# An antibody Fv against a bacterial FeoA-like protein

The starting design was an antibody Fv set against the ferrous iron transporter FeoA-like domain-containing protein from bacteria. All structures and binding effects described here were computed, not measured, and may be mistaken.

Target sequence: MNLLEAEEGKEYIVKEILTDDEELNAFLFSLGCYSGEPITVISHLKGGCVVSIKDGRYNMDTDLAKAISI

Starting design: VH: QVELVQSGAEVKKPGESLKISCKGSGYSFTSSYIGWVRQAPGKGLEWMGEIDIKHGDTEYSPSFQGQVTISADKSISTAYLQWSSLKASDTAMYYCARVFILLLLLDYWGQGTLVTVSS VL: DIALTQPASVSGSPGQSITISCTGTSSAIGNWNTLSWYQQHPGKAPKLMIYEVTKRPSGVSNRFSGSKSGNTASLTISGLQAEDEADYYCSSADEFTWDIVFGGGTKLTVL

Structure prediction before any mutation:
């Protein structure tokens, strides 16, 4: 399942990130978004979701949210 | 190196149409968002809206919904801002900027396009 | 109705430190980390100076620093120089609409 399918407020563990964008992947890693790390969807919105990673909140569009398996 | 180059200044009359452009280079344009910002003479910055270039999806600030059209042609790495009928109050500098969607910030800006609308 | 409030102007002398404030809501500043600052010289496009409240992009002088306390973010410029004279805008986003909001801007004068 991916972040678009996640229940709001529930903590999940990232399984993998399925993008080939090296700059994006490096940025996500710097936030603590990589395999084995916790992630929570705060809200589902038109065009994606807002997530919590290590007490930071980030905006993930539909493509990125689909690429993050949990 | 990321660069956004905008079309030249425009002088128009009320009621005329206009389409201004923003061409991106030095990065993956088709995987990006482009936003538009208005600055009336002597005034502050106003968010107008953005386009997801890959999907062609637009989001408008409530103040600009129905007032302008944002579009893109990804085959030539260009975003557009368009009016069907200009008003004198549309006189402003218009900037395009690349939106870093994860943080909703504007990391690279075009040089601006001055639009003057007067009788 | 502006969600982000800045003073209209601030001034300082060369070599001093000055602080520009940006006050908003808990959803815009207090609980949110998308607060950024932009510098704009007359006739020029804005330039990103601070993002994620405290972070500097590559190429931005360490004389520029950002912080927040409660619902107020601050941009501090130390060692004030003549070229720092510009307009400064804070910006954040509505987490529910992705709508970007700018503060009203602050004119910094270096006397």
């Amino acid at each position: 399942m991916n972040l678009l399918e996640a229940e709001e407020g529930k903590e999940y563990i990232v399984k993998e990130i399925l993008t080939d964008d090296e700059e994006l992947n490096a940025f996500l890693f710097s936030l603590g978004c990589y395999s084995g790390e916790p992630i929570t969807v705060i809200s589902h919105l038109k065009g994606g979701c807002v997530v919590s990673i290590k007490d930071g909140r980030y905006n993930m569009d539909t493509d990125l949210a689909k690429a993050i398996s949990i | 190196q990321v660069e956004l180059v905008q079309s030249g200044a425009e002088v128009k009359k009320p009621g005329e149409s206009l389409k201004i452009s923003c061409k991106g280079s030095g990065y993956s344009f088709t995987s990006s968002y482009i936003g538009w910002v208005r600055q009336a003479p002597g005034k502050g910055l106003e968010w107008m809206g953005e386009i997801d270039i890959k999907h062609g999806d637009t989001e408008y600030s409530p103040s600009f919904q129905g007032q302008v059209t944002i579009s893109a042609d990804k085959s030539i790495s260009t975003a557009y801002l368009q009016w069907s009928s200009l008003k004198a109050s549309d006189t402003a500098m218009y900037y395009c900027a690349r939106v870093f969607i994860l943080l909703l910030l504007l990391d690279y800006w075009g040089q601006g396009t001055l639009v003057t609308v007067s009788s | 109705d502006i969600a982000l409030t800045q003073p209209a102007s601030v001034s300082g002398s060369p070599g001093q430190s000055i602080t520009i404030s940006c006050t908003g809501t808990s959803s815009a500043i207090g609980n949110w980390n998308t607060l950024s600052w932009y510098q704009q010289h007359p006739g020029k496009a804005p330039k990103l100076m601070i993002y994620e409240v405290t972070k500097r992009p590559s190429g931005v002088s360490n004389r520029f620093s950002g912080s927040k306390s409660g619902n107020t973010a601050s941009l501090t410029i130390s060692g004030l120089q003549a070229e720092d004279e510009a307009d400064y805008y804070c910006s954040s986003a509505d987490e529910f609409t992705w709508d970007i909001v700018f503060g009203g801007g602050t004119k910094l004068t270096v006397l």

Binder residues carry H: or L: for the heavy or light chain, and target residues have no prefix. Numbering is sequential along each chain.

CDR-H3 sat at the centre, where H:Phe100, H:Leu102 and H:Leu103 gathered around helix residue Phe27, and H:Leu102 paired its backbone with that of strand residue Asn59. On one side, CDR-H1 and CDR-H2 faced the acidic Asp61 and Asp63. On the other, the light chain covered Val50, Arg57 and Tyr58. Each variant was made from, and compared with, the best design so far, called the parent.

## The acidic patch at Asp61 and Asp63

With H:H55F, predicted affinity fell. The histidine had hydrogen-bonded to Asp63, whereas phenylalanine only rested against it, and a nonpolar ring probably made a poor neighbour for a carboxylate. L:Asn33 also lost its hydrogen bond to the Arg57 backbone.

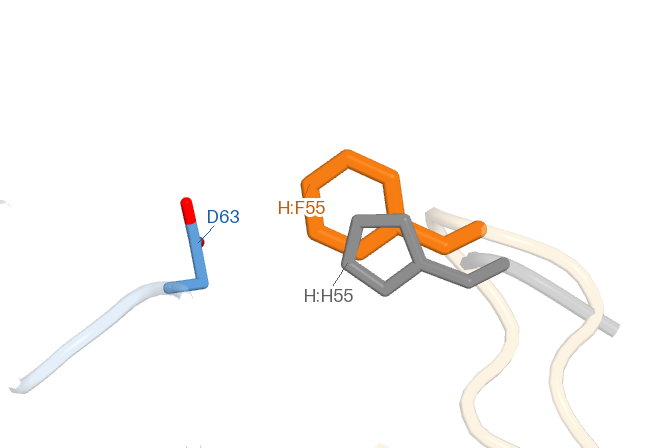
H:H55F beside Asp63, with the old side chain gray, the new one orange and the target residue blue. Dashes in these pictures mark polar contacts in a single prediction; only those that persist from model to model count as bonds in the text.

The H:Y33E variant ranked lower than the parent. Tyrosine had hydrogen-bonded to Asp61, but glutamate found no lasting partner. Being shorter and negatively charged, it was presumably ill suited to an aspartate.

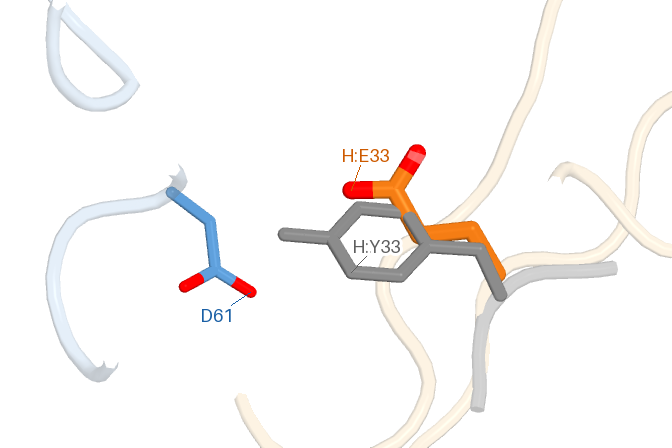
H:Y33E with target residue Asp61.

## In and around CDR-L1 and CDR-H1

L:N33D left predicted binding essentially unchanged, so the starting design remained the parent. Asparagine had lain against Arg57 and hydrogen-bonded to its backbone, while aspartate merely grazed Asp55. Those asparagine contacts thus appeared dispensable.

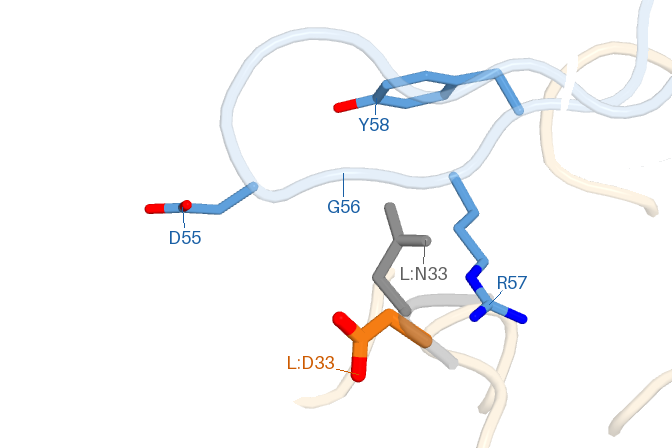
L:N33D with Asp55, Gly56, Arg57 and Tyr58.

Predicted affinity rose with H:F29S, which became the parent. Neither residue held a steady contact with the target. Elsewhere, H:Ser28 gained a hydrogen bond to Asp21, H:Arg98 formed a salt bridge with Glu23, and H:Leu102 traded Met60 for Leu24. Removing the bulky ring may have let the heavy-chain loops settle differently.

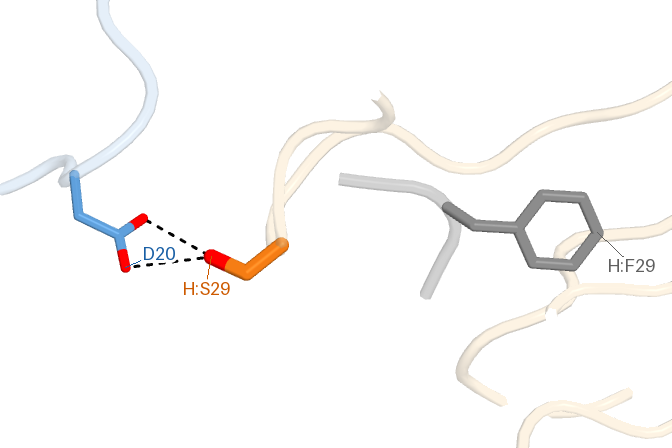
H:F29S near Asp20, with the old binder laid onto the new pose.

L:L35I was computed to be favorable and was carried forward. This position also lacked a lasting target contact, so moving the side-chain branch closer to the backbone probably acted through neighbouring residues. L:Asn33 now met Gly56, L:Glu95 met Val50 and L:Phe96 met Ser43. In exchange, L:Trp32 left Val50 and H:Ile101 lost its backbone hydrogen bond to Asn59.

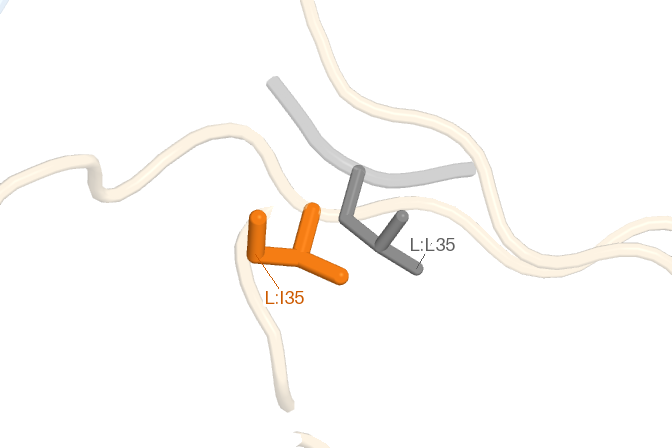
L:L35I, with no target residue near enough to draw.

## The CDR3 loops and the target's strands

For L:I35L+L:F96Y, predicted affinity was lower. Phenylalanine had leaned on Ser43 and Leu45, but tyrosine only brushed Leu45. Position 35 still had no steady contact, yet the newly gained contacts with Gly56 and Val50 vanished, as did the hydrogen bond from L:Trp98 to Asn59. Undoing the favorable isoleucine swap could account for the drop, leaving tyrosine's own effect uncertain.

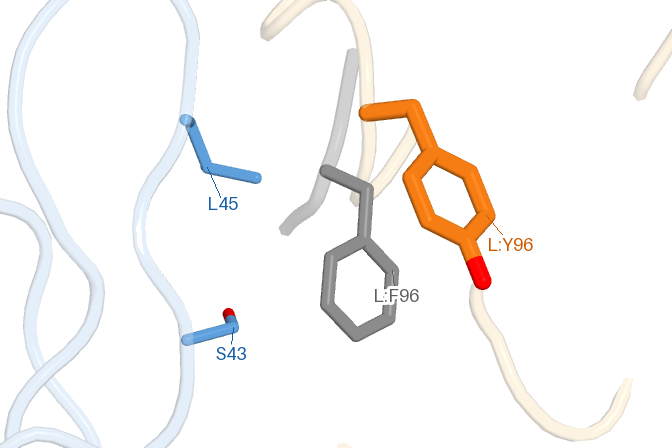
L:F96Y with Ser43 and Leu45.

H:I101P+L:D99Y sharply reduced predicted binding. Proline made a backbone hydrogen bond to Asn59, which isoleucine had scarcely reached, and neither residue at L:99 engaged the target. The salt bridge from H:Arg98 to Glu23 disappeared, but so did two close approaches between like charges. These contacts did not readily explain so large a loss. Proline's rigidity or tyrosine's bulk may have disturbed the loops, though neither swap was tested alone.

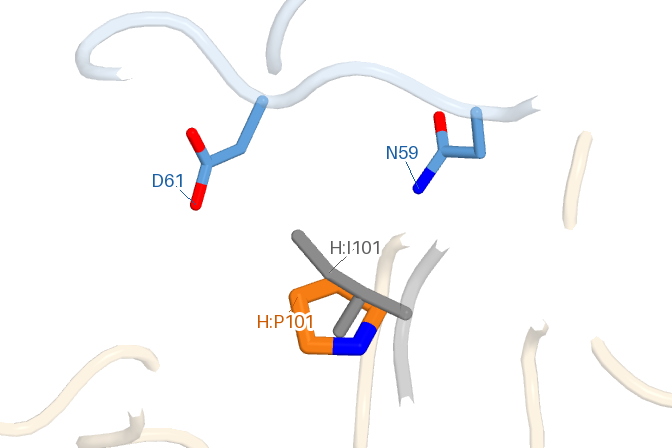
H:I101P with Asn59 and Asp61.

The H:R98Y+L:E52W variant ranked far lower. Tyrosine gave up arginine's salt bridge to Glu23 and found nothing in its place. Tryptophan settled against Tyr58, where glutamate had only skimmed Tyr58 and Phe27, while L:Asn33 lost its hold on Gly56 and the Arg57 backbone. The missing charge pair, crowding by the indole, or both could have been responsible.

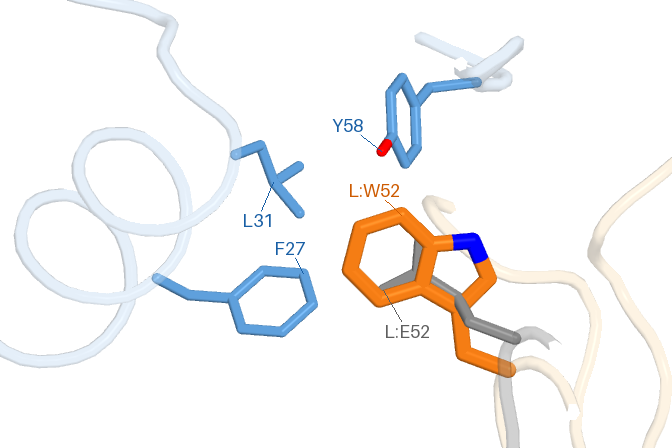
L:E52W with Phe27, Leu31 and Tyr58.

With H:S32L+L:E95L, predicted binding improved, and both swaps entered the parent. Glutamate had touched Val50 and formed a salt bridge with Arg57. Leucine nestled against Val50, Arg57 and Tyr58, suggesting that covering their nonpolar parts could be worth more than the charge pair. H:32 made no steady contact before or after, but its contribution could not be separated out.

The surroundings shifted too. H:Ile101 regained its backbone bond to Asn59, L:Glu52 closed on Tyr58 and L:Phe96 reached Ile42. H:Asp52 no longer sat near the like-charged Asp61, while H:His55 lost its bond to Asp63 and L:Trp32 left Arg57.

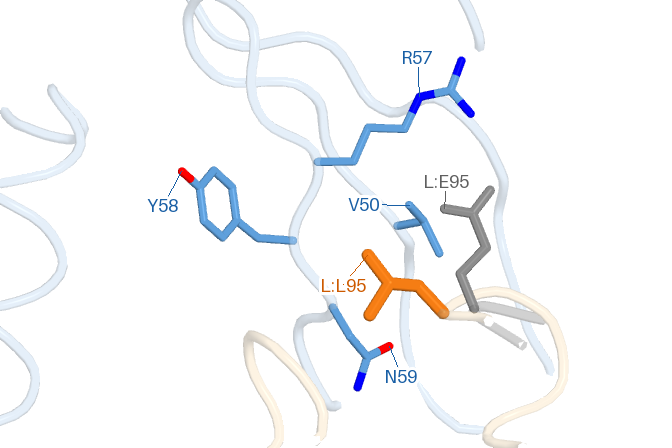
L:E95L with Val50, Arg57, Tyr58 and Asn59.

## The rim of the interface

H:S28E made little difference to predicted affinity and was not kept. Serine's hydrogen bond to Asp21 gave way to simple packing, with the new carboxylate close to Glu22. This edge seemed to tolerate the extra charge, perhaps because water screened it.

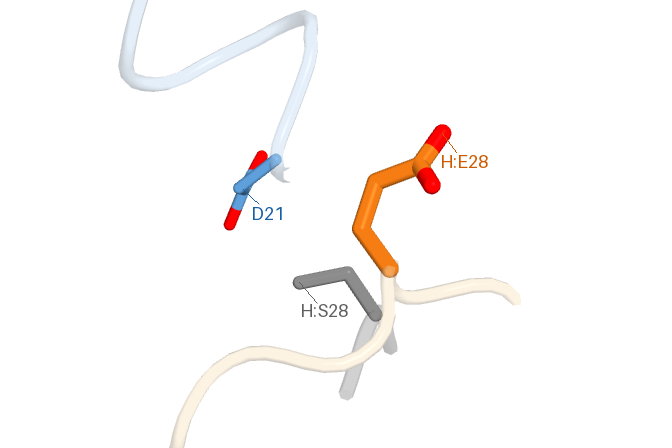
H:S28E beside Asp21.

The L:F96M variant ranked about level with the parent, which stayed in place. Methionine retained Ser43 and Val50 but not Ile42, and L:Asn33 slipped off Gly56. A flexible hydrophobic chain apparently covered this patch about as well as a ring.

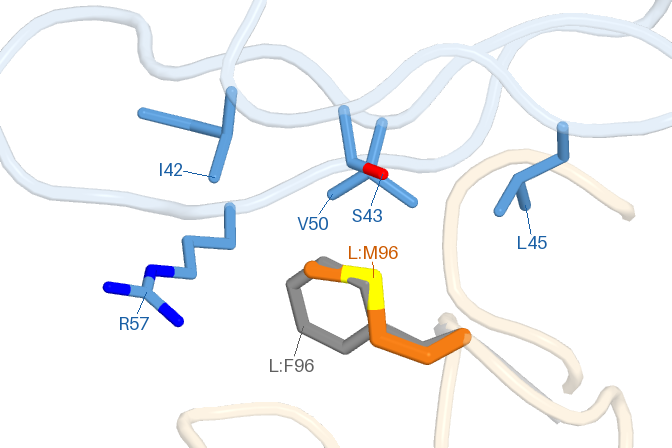
L:F96M with Ile42, Ser43, Leu45, Val50 and Arg57.

After H:K54P, predicted binding was about the same, and lysine was retained. Proline lost the salt bridge to Asp63 and made no steady contact of its own. That charge pair may have contributed little, as often happens when both partners can be hydrated instead.

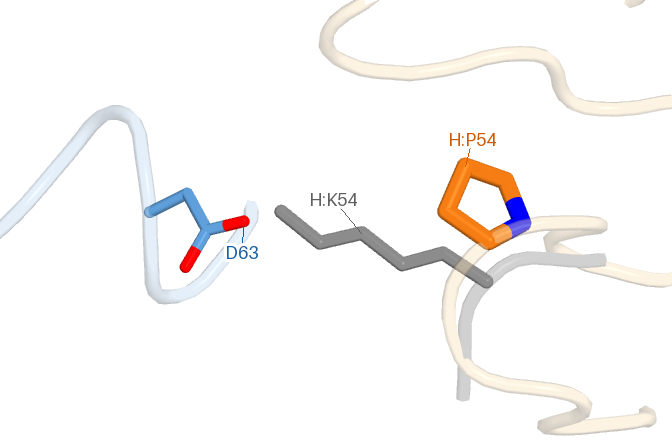
H:K54P with Asp63.

L:N33Q+L:F96M was computed to be roughly neutral and was not adopted. Glutamine, a longer amide, reproduced asparagine's contacts with Gly56 and Arg57, including the backbone hydrogen bond. Methionine again covered Ser43 and Val50, this time reaching Leu45 in place of Ile42, while L:Glu52 lost its packing against Tyr58.

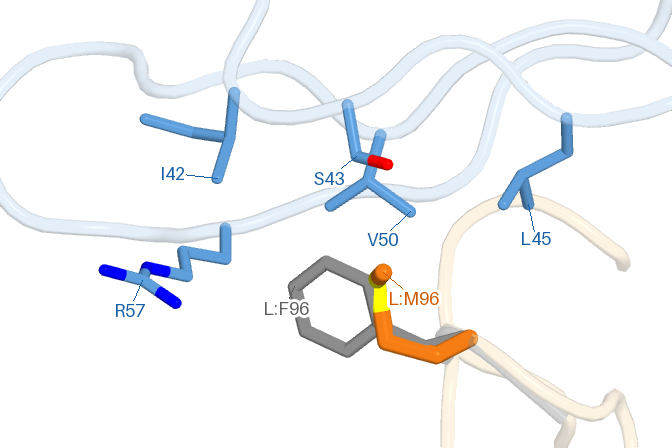
L:F96M in the paired variant, with Ile42, Ser43, Leu45, Val50 and Arg57.

Predicted affinity held about steady with H:S29K, so serine stayed. Serine had lightly touched Asp20, and lysine formed no lasting contact despite its complementary charge. L:Leu95 picked up a contact with Asn59, without evident benefit.

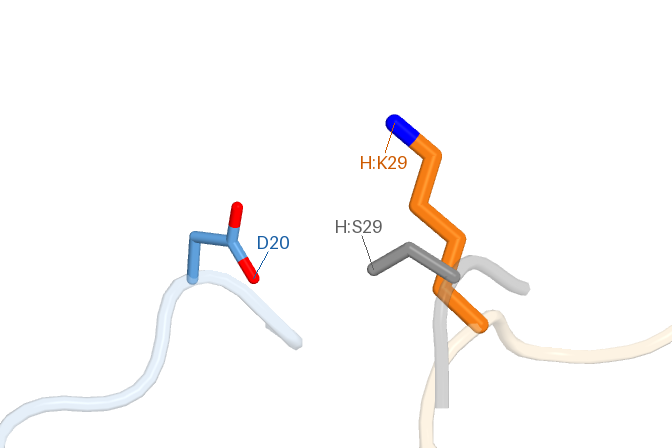
H:S29K near Asp20.

H:S29Q+L:Y51G ranked alongside the parent and did not replace it. Glutamine lost serine's faint contact with Asp20, and glycine lost the framework tyrosine's equally faint one with Phe27. H:Leu102 gained packing against Leu24 and Leu64. Since serine, lysine and glutamine all appeared acceptable at H:29, the earlier gain there probably came from removing phenylalanine.

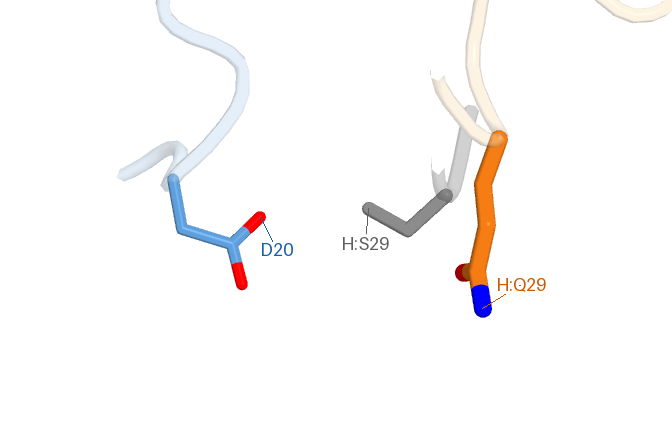
H:S29Q near Asp20.

## The interface as a whole

The best design combined H:F29S+H:S32L+L:L35I+L:E95L. It ranked far higher than the start, and its interface was predicted with moderate confidence.

Final design: VH: QVELVQSGAEVKKPGESLKISCKGSGYSSTSLYIGWVRQAPGKGLEWMGEIDIKHGDTEYSPSFQGQVTISADKSISTAYLQWSSLKASDTAMYYCARVFILLLLLDYWGQGTLVTVSS VL: DIALTQPASVSGSPGQSITISCTGTSSAIGNWNTISWYQQHPGKAPKLMIYEVTKRPSGVSNRFSGSKSGNTASLTISGLQAEDEADYYCSSADLFTWDIVFGGGTKLTVL

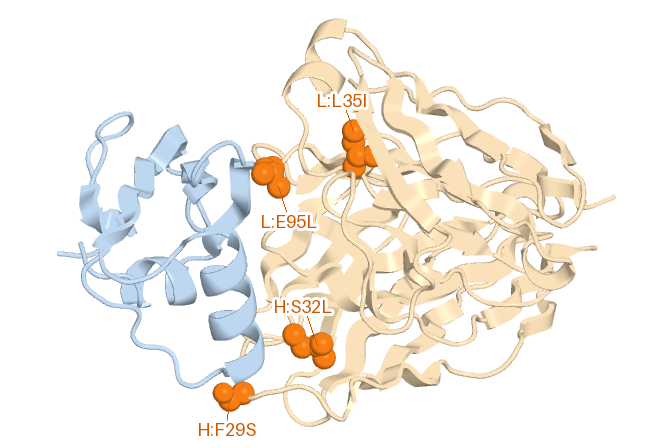
The whole final complex, with the target pale blue, the binder pale orange and the side chains that differ from the start as orange spheres.

The predictions favored a hydrophobic centre aligned by backbone hydrogen bonds. H:Phe100 and H:Leu102 covered Phe27, H:Leu103 covered Tyr58, and Asn59 bonded to L:Trp98 and the backbones of H:Ile101 and H:Leu102. Most of this centre was never varied, so its importance was inferred from contacts. Beside it, the target's strands suited leucine at L:95, tested only together with leucine at H:32, and either phenylalanine or methionine at L:96.

On the acidic side, the models preferred hydrogen-bond donors: tyrosine over glutamate at H:33, and histidine over phenylalanine at H:55. Behind the contacts, they favored a polar residue at H:29 and isoleucine at L:35, while H:28, H:54 and L:33 tolerated change. The combinations most clearly to avoid were proline at H:101 with tyrosine at L:99, and tyrosine in place of H:Arg98 with tryptophan at L:52, both of which greatly lowered predicted affinity.